# A methionine, a ring of acids and a nanobody: a design walk-through on CopZ

Start with a methionine. It sits on a loop of the target with a glutamate right beside it, and two aspartates lie close by at the same site. A binder here has to satisfy a greasy, flexible side chain and negative charge at once. The target is the copper chaperone CopZ from Gracilimonas, a small protein that carries copper in the cell. The binder is a nanobody.

Target sequence: MKTLTKTILRSDELNCPSCVNNIESNLNSMEGIEKATVKFNSGKIEVDHNPELVTEDDLLAAVQQSGYSATVSPF

Starting nanobody: EVQLVESGGGLVQPGGSLRLSCTASGMIFGNGVEGWYRQAPGNQRELAATINSFGKIIYADSVKGRFTISRDKNTVYLQMNSLKPEDTAVYYCHLFQILGKKGWRSYWGQGTQVTVSS

The two are predicted to dock like this:
Amino acid sequence: MKTLTKTILRSDELNCPSCVNNIESNLNSMEGIEKATVKFNSGKIEVDHNPELVTEDDLLAAVQQSGYSATVSPF
Amino acid sequence: EVQLVESGGGLVQPGGSLRLSCTASGMIFGNGVEGWYRQAPGNQRELAATINSFGKIIYADSVKGRFTISRDKNTVYLQMNSLKPEDTAVYYCHLFQILGKKGWRSYWGQGTQVTVSS
């Protein structure tokens, strides 16, 4: 049984559209992530994922691979 | 197959310096995100310093200006200067790498203790 969780990350470093696409591409390439969407204007990264496969630390590392720091946010 | 081995931890007085090393076997650094996290007793593990495949470095605010991360093909280093008691923690080497479609890896070392105390 797969259970999906939505995790919200925030970054204040999102300042170009191509950087947004890189973050989405990296996240959406990971097994265990159903969908990742970057909302450029709010600096929000919304990720639907299986928490048994992809932890919050894994999500933060993937954003770091794209070159950005982020934090987990409740909203 | 892949092992991360930390070294360089120890006991040091406030204001002192330590240099941590993490050696990888079974793969090389530079194709993902690698670096150092730390965990003090009773706290969650937190990022100290990471470097990605483009050379972008992220430091925790608490260590900026005092810690310097660097790497070569097999080793990632953390130079820790002006150490404070609040830097006391187990320091973990971490490697994260996306391998293409639906593949990715995350590896952690065993940790090395850093204690800053007079």

Residues are numbered sequentially along each chain. That methionine is Met30, its neighbour is Glu31, and the aspartates are Asp57 and Asp58. Beside them runs a helix with Ala61, Ala62, Gln64 and Gln65, followed by a loop with Gly67, Tyr68 and Ser69. In the starting model, the binder's CDR3 covered Met30 and the alanines, while CDR2 lay along the glutamines and the loop.

Every structure and every binding outcome in this talk was computed; nothing was measured at the bench.

## Step 1: K56S/H94Y

Per the model, K56S/H94Y probably boosted affinity for the target. In CDR2, the Lys56 side chain had hydrogen-bonded to the backbone of target Gly67; Ser56 instead used its own backbone to bond Gln64. In CDR3, His94 had made only marginal contact with Ala61. Tyr94 packed against Ala61 and hydrogen-bonded to Asp58, plausibly a good match for a spot that is part greasy, part acidic. The two mutations came together, so the credit stays shared. Both entered the current lead.

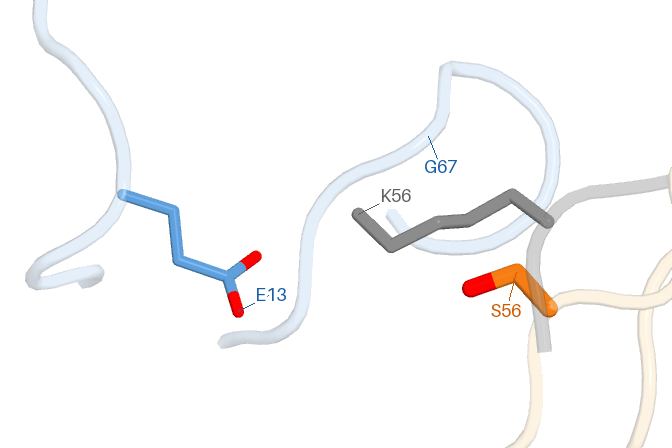
Close-up of K56S, with the old side chain in gray, the new one in orange and target residues Glu13 and Gly67 in blue. Here and below, any dashes link polar atoms that lie close in one sampled model; the text counts only contacts that most of the models share.

## Step 2: T50H/S53E

Model output for T50H/S53E: severely impaired binding to the target. Both positions are in CDR2. Thr50 had bonded Gln64 through both backbone and side chain, and Ser53 had done the same with Gln65. With the mutations in place, the model could no longer settle on a reliable placement, so the new contacts can't be read. One likely factor is that two small hydroxyl side chains became larger ones, one of them negatively charged. The lead stayed as it was.

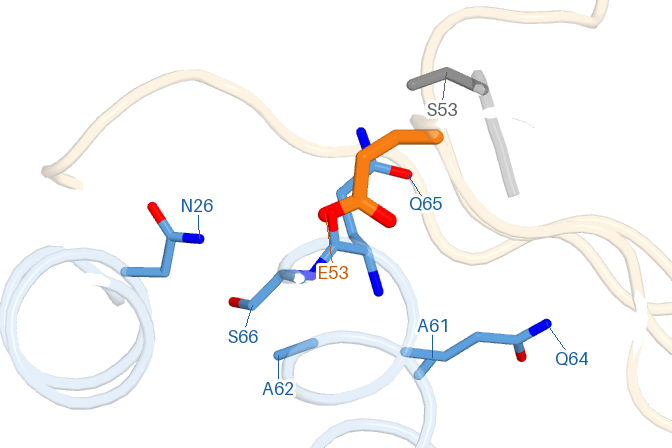
Close-up of S53E laid onto the earlier design's pose, with target residues including Gln64 and Gln65.

## Step 3: I58V/F96P

When I58V/F96P was introduced into the current lead, predicted binding to the target was greatly weakened. Ile58, in CDR2, had packed on Gln64 and Ser69. Phe96, in CDR3, had covered Met30, Asp58, Ala61 and Ala62. No trustworthy arrangement came out of the model. Proline lacks the aromatic ring that filled that patch, which may be part of the reason, but the pair was not separated here. Neither mutation was kept.

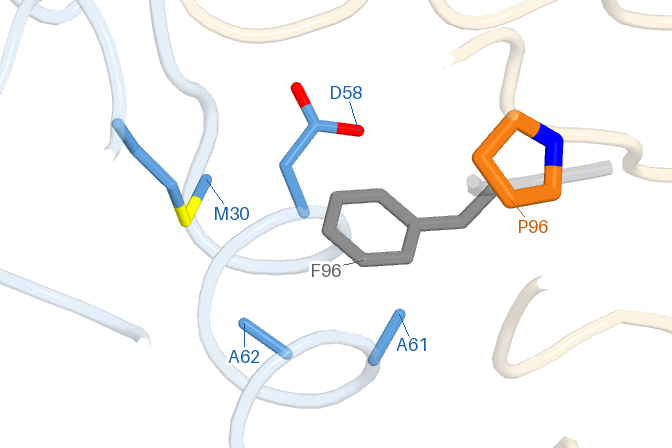
Close-up of F96P laid onto the earlier design's pose, with target residues Met30, Asp58, Ala61 and Ala62.

## Step 4: V33H/S53H/I58T/F96M

Per the model, V33H/S53H/I58T/F96M probably lowered affinity for the target by a wide margin. Val33, in CDR1, had packed on Ala61, Gln64 and Gln65. Ser53 had its two bonds to Gln65, Ile58 its packing on Gln64 and Ser69, and Phe96 its broad cover over Met30 and the alanines. The predicted complex lost its definition. Since four contact residues changed at once, no single one can be blamed. The lead was unchanged.

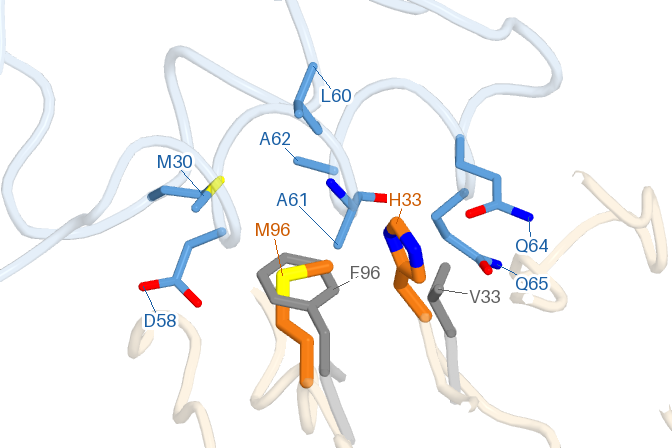
Close-up of F96M and V33H laid onto the earlier design's pose, with target residues including Met30, Ala61 and Gln64.

## Step 5: T50S/N52A/I58S/W104A

Model output for T50S/N52A/I58S/W104A: heavily impaired binding to the target. Three of these are in CDR2. Thr50 had bonded Gln64, Asn52 had reached the backbone of Gln64 with its side chain, and Ile58 had packed nearby. In CDR3, Trp104 had packed on Met30, Leu53, Val54 and Asp58 and bonded the backbone of Glu31. The model gave no dependable pose afterwards. All four side chains became smaller, so lost contact area is a reasonable inference. The lead held.

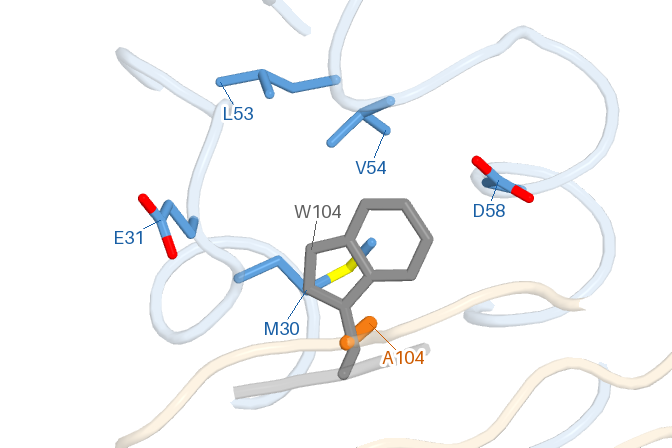
Close-up of W104A, with target residues Met30, Glu31, Leu53, Val54 and Asp58.

## Step 6: I51L/G103L

When I51L/G103L was introduced into the current lead, predicted binding to the target improved. The contacts don't explain why. Residue 51, in CDR2, only grazed Gln64 both before and after, and residue 103, in CDR3, had no steady contact with the target either way. Elsewhere, Lys102 gained a backbone-to-backbone hydrogen bond with Ser29, while Asn52 lost its packing on Gln65. Both mutations joined the lead.

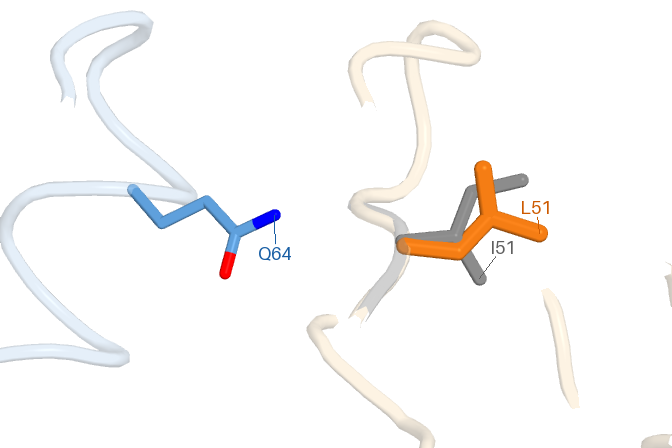
Close-up of I51L, with target residue Gln64.

## Step 7: S53N

Per the model, S53N probably lowered affinity for the target. This was a single mutation, so the effect belongs to it. Ser53 had held Gln65 with two hydrogen bonds, one from its backbone and one from its side chain. Asn53 lost both and was left with a fleeting contact. Phe96 and Ile98 picked up some packing in CDR3, but that did not make up the difference. Asparagine is also polar, so its larger size may be what disturbed the fit. Serine stayed.

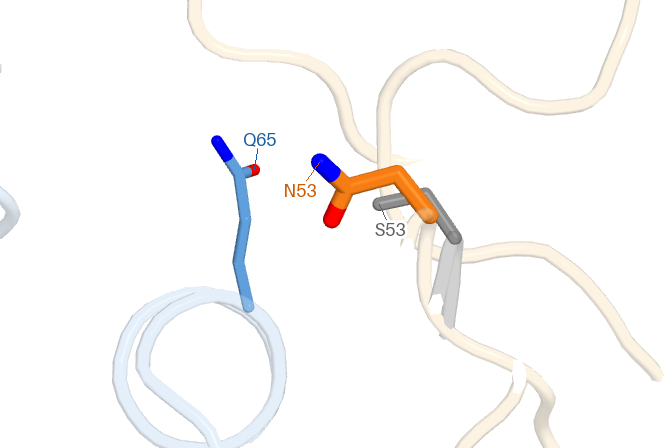
Close-up of S53N, with target residue Gln65.

## Step 8: V33T/S106T

Model output for V33T/S106T: strongly impaired binding to the target. Val33 had packed on Ala61, Gln64 and Gln65, and Ser106, in CDR3, had hydrogen-bonded to Asp58. The model lost its grip on how the two proteins fit together. Threonine is close to valine in size but more polar, which may suit the contact with Ala61 less well. Even so, S106T could equally be responsible. The lead did not change.

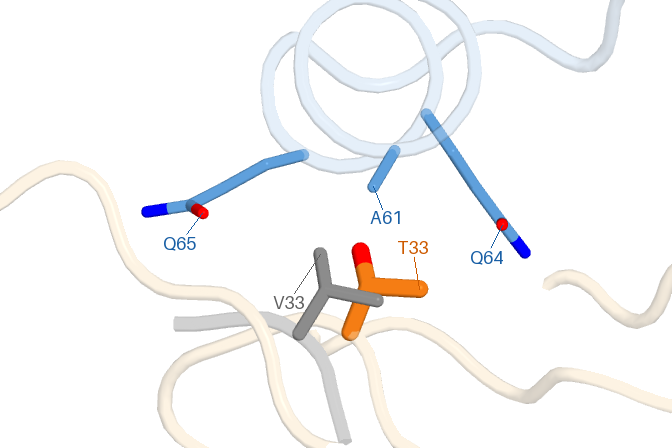
Close-up of V33T, with target residues Ala61, Gln64 and Gln65.

## Step 9: S56K

When S56K was introduced into the current lead, predicted binding to the target was left essentially unchanged. This restored the lysine of the starting design. Lys56 kept the backbone bond to Gln64, added a salt bridge with Glu13 and packed on Gly67 and Tyr68. Meanwhile, Ser53 lost both of its bonds to Gln65. Perhaps the gain and the loss cancelled out. Ser56 remained in the lead.

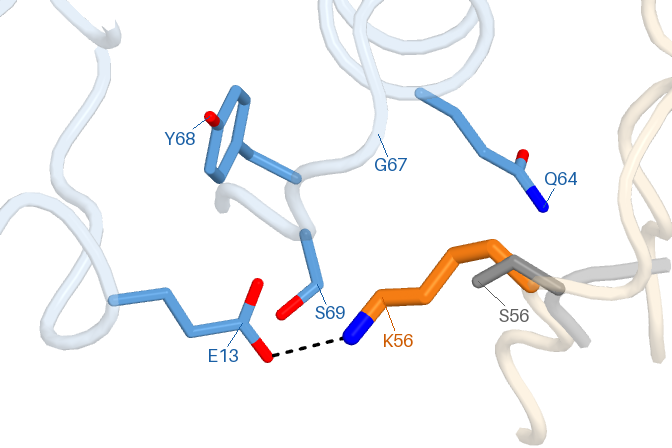
Close-up of S56K, with target residues Glu13, Gln64, Gly67, Tyr68 and Ser69.

## Step 10: S56K/I57T/I58V/L99I

Per the model, S56K/I57T/I58V/L99I probably boosted affinity for the target. Lys56 again paired with Glu13 and packed along the loop, and this time Ser53 kept its bonds to Gln65. Val58 held the same contacts on Gln64 and Ser69 as Ile58 had. Thr57 only brushed Gln64, and residue 99, in CDR3, touched nothing steadily. S56K alone had been neutral, so the benefit seems to need at least one of its companions, though which one is unknown. All four were carried forward.

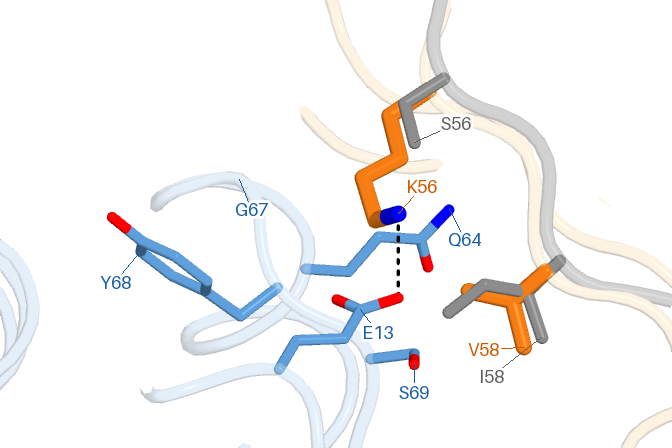
Close-up of S56K and I58V, with target residues Glu13, Gln64, Gly67, Tyr68 and Ser69.

## Step 11: L51Y/Y94R

Model output for L51Y/Y94R: badly impaired binding to the target. On paper, Arg94 looked attractive: it formed a salt bridge with Asp58 and bonded the backbone of Asp57. But it gave up Tyr94's packing on Ala61, and Thr50 lost its backbone bond to Gln64. Tyr51 still only skimmed Gln64. The likely lesson is that a new charge pair need not repay lost contacts, though the two mutations were not tested apart. The lead kept Leu51 and Tyr94.

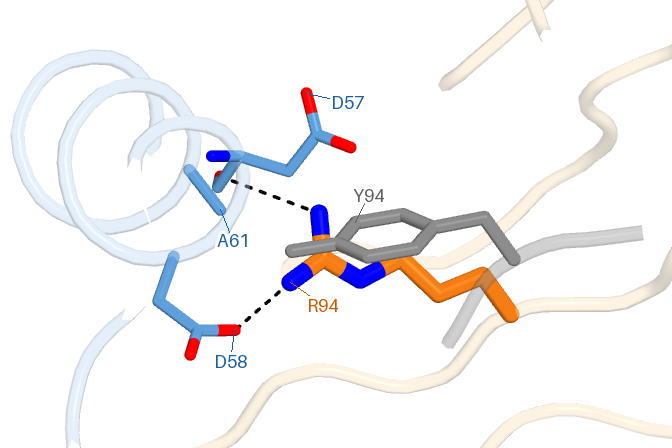
Close-up of Y94R, with target residues Asp57, Asp58 and Ala61.

## Step 12: F54I/F96Y

When F54I/F96Y was introduced into the current lead, predicted binding to the target was weakened. Phe54, in CDR2, had packed on Gly67; Ile54 had no steady contact at all. Tyr96 kept every neighbour Phe96 had: Met30, Asp58, Ala61 and Ala62. The visible loss is therefore at position 54, although tyrosine's added hydroxyl may also have mattered. Both phenylalanines stayed.

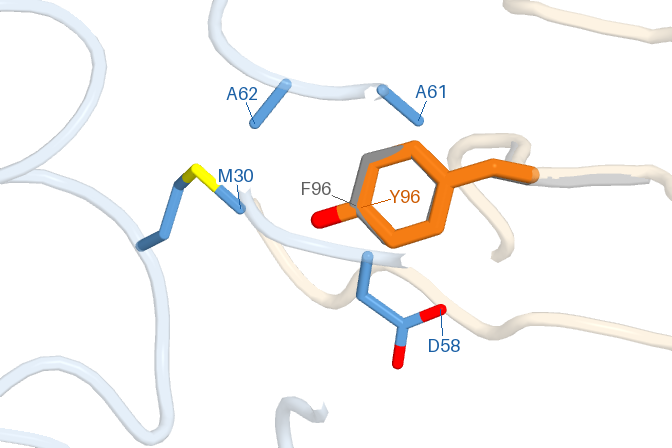
Close-up of F96Y, with target residues Met30, Asp58, Ala61 and Ala62.

## Step 13: N52R

Per the model, N52R alone probably lowered affinity for the target by a large amount. Asn52 had bonded the backbone of Gln64 and packed on Gln64 and Gln65. Arg52 formed a salt bridge with Glu13 and reached Gly67 and Tyr68, but lost the bond to Gln64. Thr50 and Lys56 lost their backbone bonds to Gln64 as well. Lys56 already served Glu13, so a second positive charge there probably added little. Asn52 was retained.

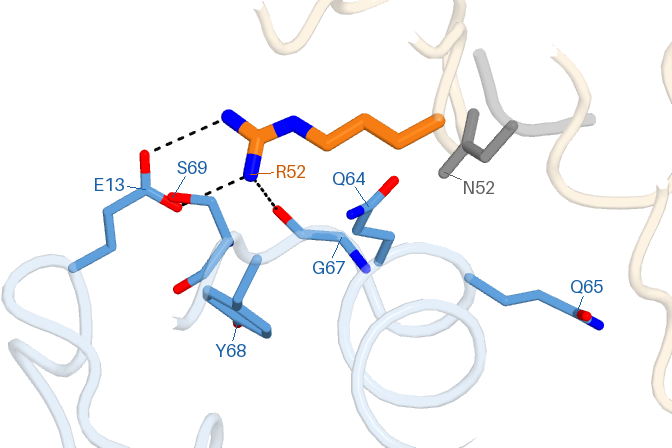
Close-up of N52R, with target residues including Glu13, Gln64, Gly67 and Tyr68.

## Step 14: N52H/S53Y/K56M/K102Q

Model output for N52H/S53Y/K56M/K102Q: profoundly impaired binding to the target. Asn52 and Ser53 had bonded the two glutamines, Lys56 had paired with Glu13, and Lys102, in CDR3, had met Glu31 backbone to backbone. The mutated complex had no pose worth trusting. Two positive charges disappeared from a binder facing an acidic site, which may have contributed, but the four changes can't be untangled. None was adopted.

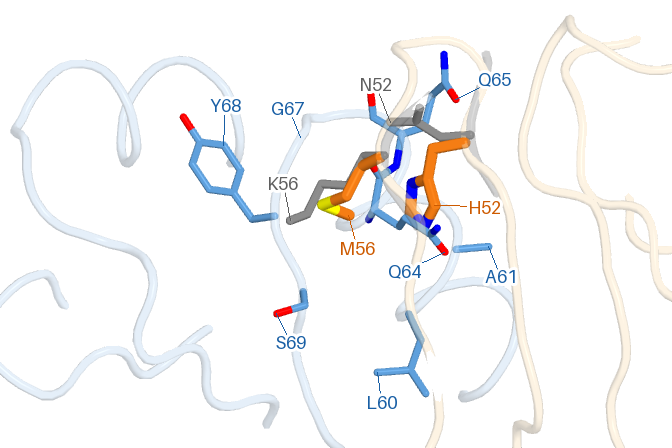
Close-up of N52H and K56M laid onto the earlier design's pose, with target residues including Gln64, Gln65 and Gly67.

## Step 15: I98R

When I98R was introduced into the current lead, predicted binding to the target improved. Position 98 is in CDR3, and neither Ile98 nor Arg98 made steady contact with the target, so the contacts don't account for the gain. A positive charge near an acidic surface could help at a distance, but that is only a guess. Arg98 entered the lead.

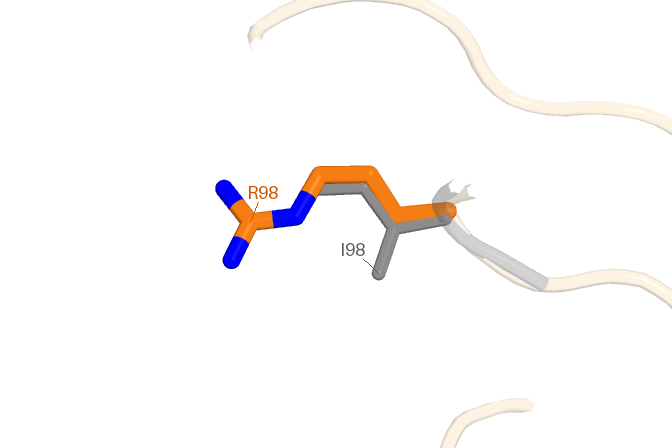
Close-up of I98R, where no target residue is close enough to be drawn.

## Step 16: N52F/S53K/Y94F/S106R

Per the model, N52F/S53K/Y94F/S106R probably lowered affinity for the target drastically. Asn52 and Ser53 had bonded Gln64 and Gln65, while Tyr94 and Ser106 had both bonded Asp58. The model offered no convincing pose for the variant. Phenylalanine has no hydroxyl, so Phe94 could not replace Tyr94's side-chain bond; how much that mattered among four changes is unclear. The lead stood.

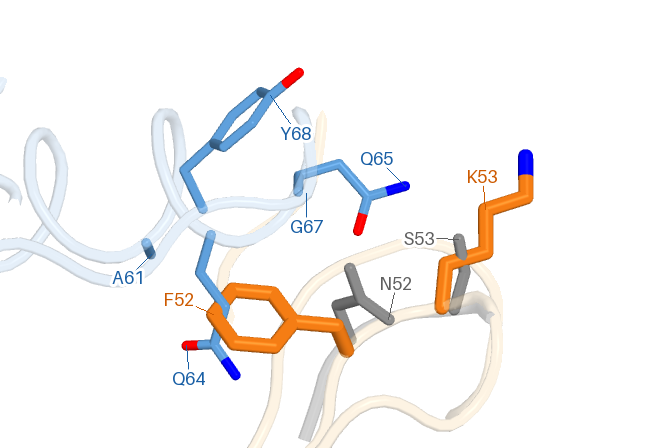
Close-up of N52F and S53K laid onto the earlier design's pose, with target residues including Gln64, Gln65 and Gly67.

## Step 17: V33L/T50F

Model output for V33L/T50F: sharply impaired binding to the target. Leu33 packed on the same three residues as Val33: Ala61, Gln64 and Gln65. Phe50 packed on Leu60 and Gln64 but lost both of Thr50's hydrogen bonds to Gln64. A greasy ring can't replace a hydroxyl's bond to a polar glutamine, which probably hurt, though V33L was never tested alone. Val33 and Thr50 remained.

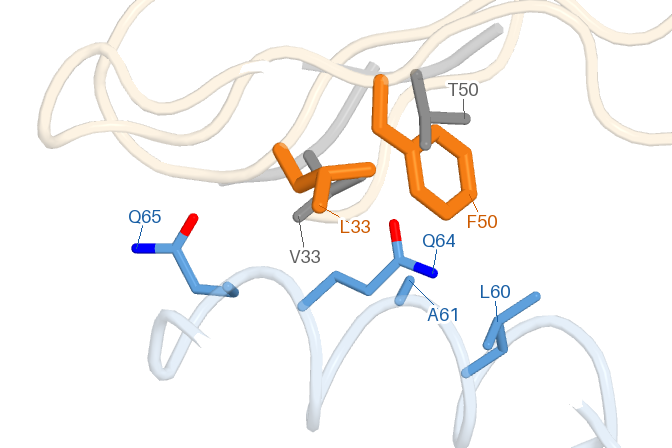
Close-up of V33L and T50F, with target residues Leu60, Ala61, Gln64 and Gln65.

## Step 18: F54I/Y94H/R98I/R105K

When F54I/Y94H/R98I/R105K was introduced into the current lead, predicted binding to the target was drastically weakened. Phe54 had packed on Gly67, and Tyr94 had held Asp58 and Ala61. Arg98 had no steady contact, and Arg105, in CDR3, only grazed Leu53. The model found no stable answer. Y94H and R98I each undid a change from an earlier improvement, which fits the result without proving the cause. The lead was left intact.

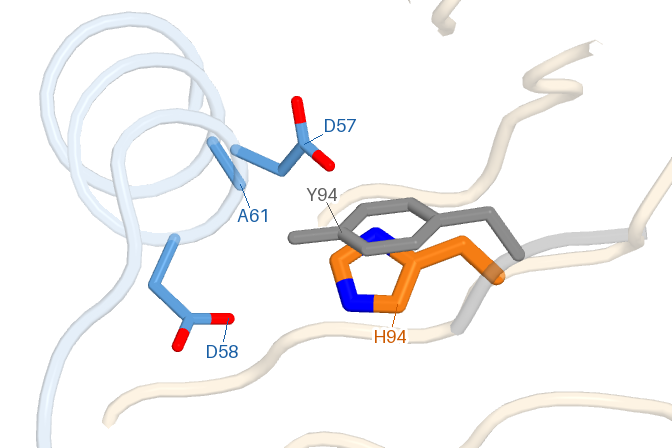
Close-up of Y94H, with target residues Asp57, Asp58 and Ala61.

## The final design

The best design was the lead from step 15, predicted to bind far better than the start, with moderate confidence in its interface. It differs from the start by I51L, I57T, I58V, H94Y, I98R, L99I and G103L; position 56 ended as the original lysine.

Final nanobody: EVQLVESGGGLVQPGGSLRLSCTASGMIFGNGVEGWYRQAPGNQRELAATLNSFGKTVYADSVKGRFTISRDKNTVYLQMNSLKPEDTAVYYCYLFQRIGKKLWRSYWGQGTQVTVSS

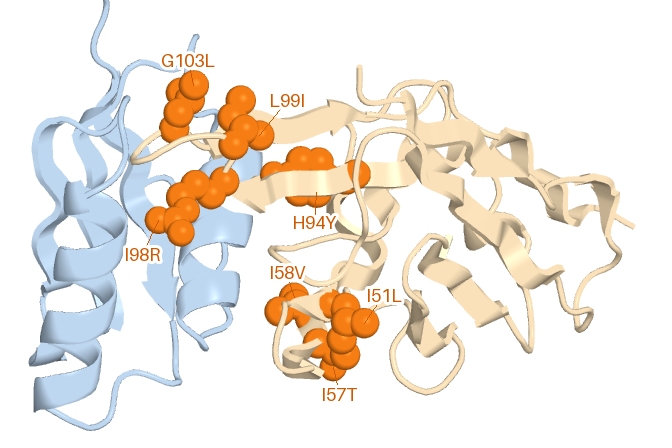
The whole final complex, with the target in pale blue, the binder in pale orange and the side chains that differ from the start as orange spheres.

## What this target wants from a binder

The predictions favor small, polar CDR2 residues facing Gln64 and Gln65. Asn52 and Ser53 have the firmest support, since N52R and S53N each did harm alone. Thr50 looks similar, but its replacements were only tried in company.

Around Met30, Ala61 and Ala62, they favor keeping Phe96 and Trp104 as broad aromatics, with Val33 beside them; every set that changed one of these lost ground. Phe54 against Gly67 follows the same pattern. Position 58 accepts isoleucine or valine, while the sets with threonine or serine there failed.

Near Asp58, Tyr94 offers both a ring and a hydroxyl, and Ser106 adds another bond. Lys56 can pair with Glu13, though alone it did no better than serine. Arg98 helped for reasons the contacts don't show.

What the predictions advise against is buying a salt bridge with contacts already in hand: Arg52 did so and failed alone, and Arg94 failed alongside L51Y. They also give no support to changing several contact residues at once.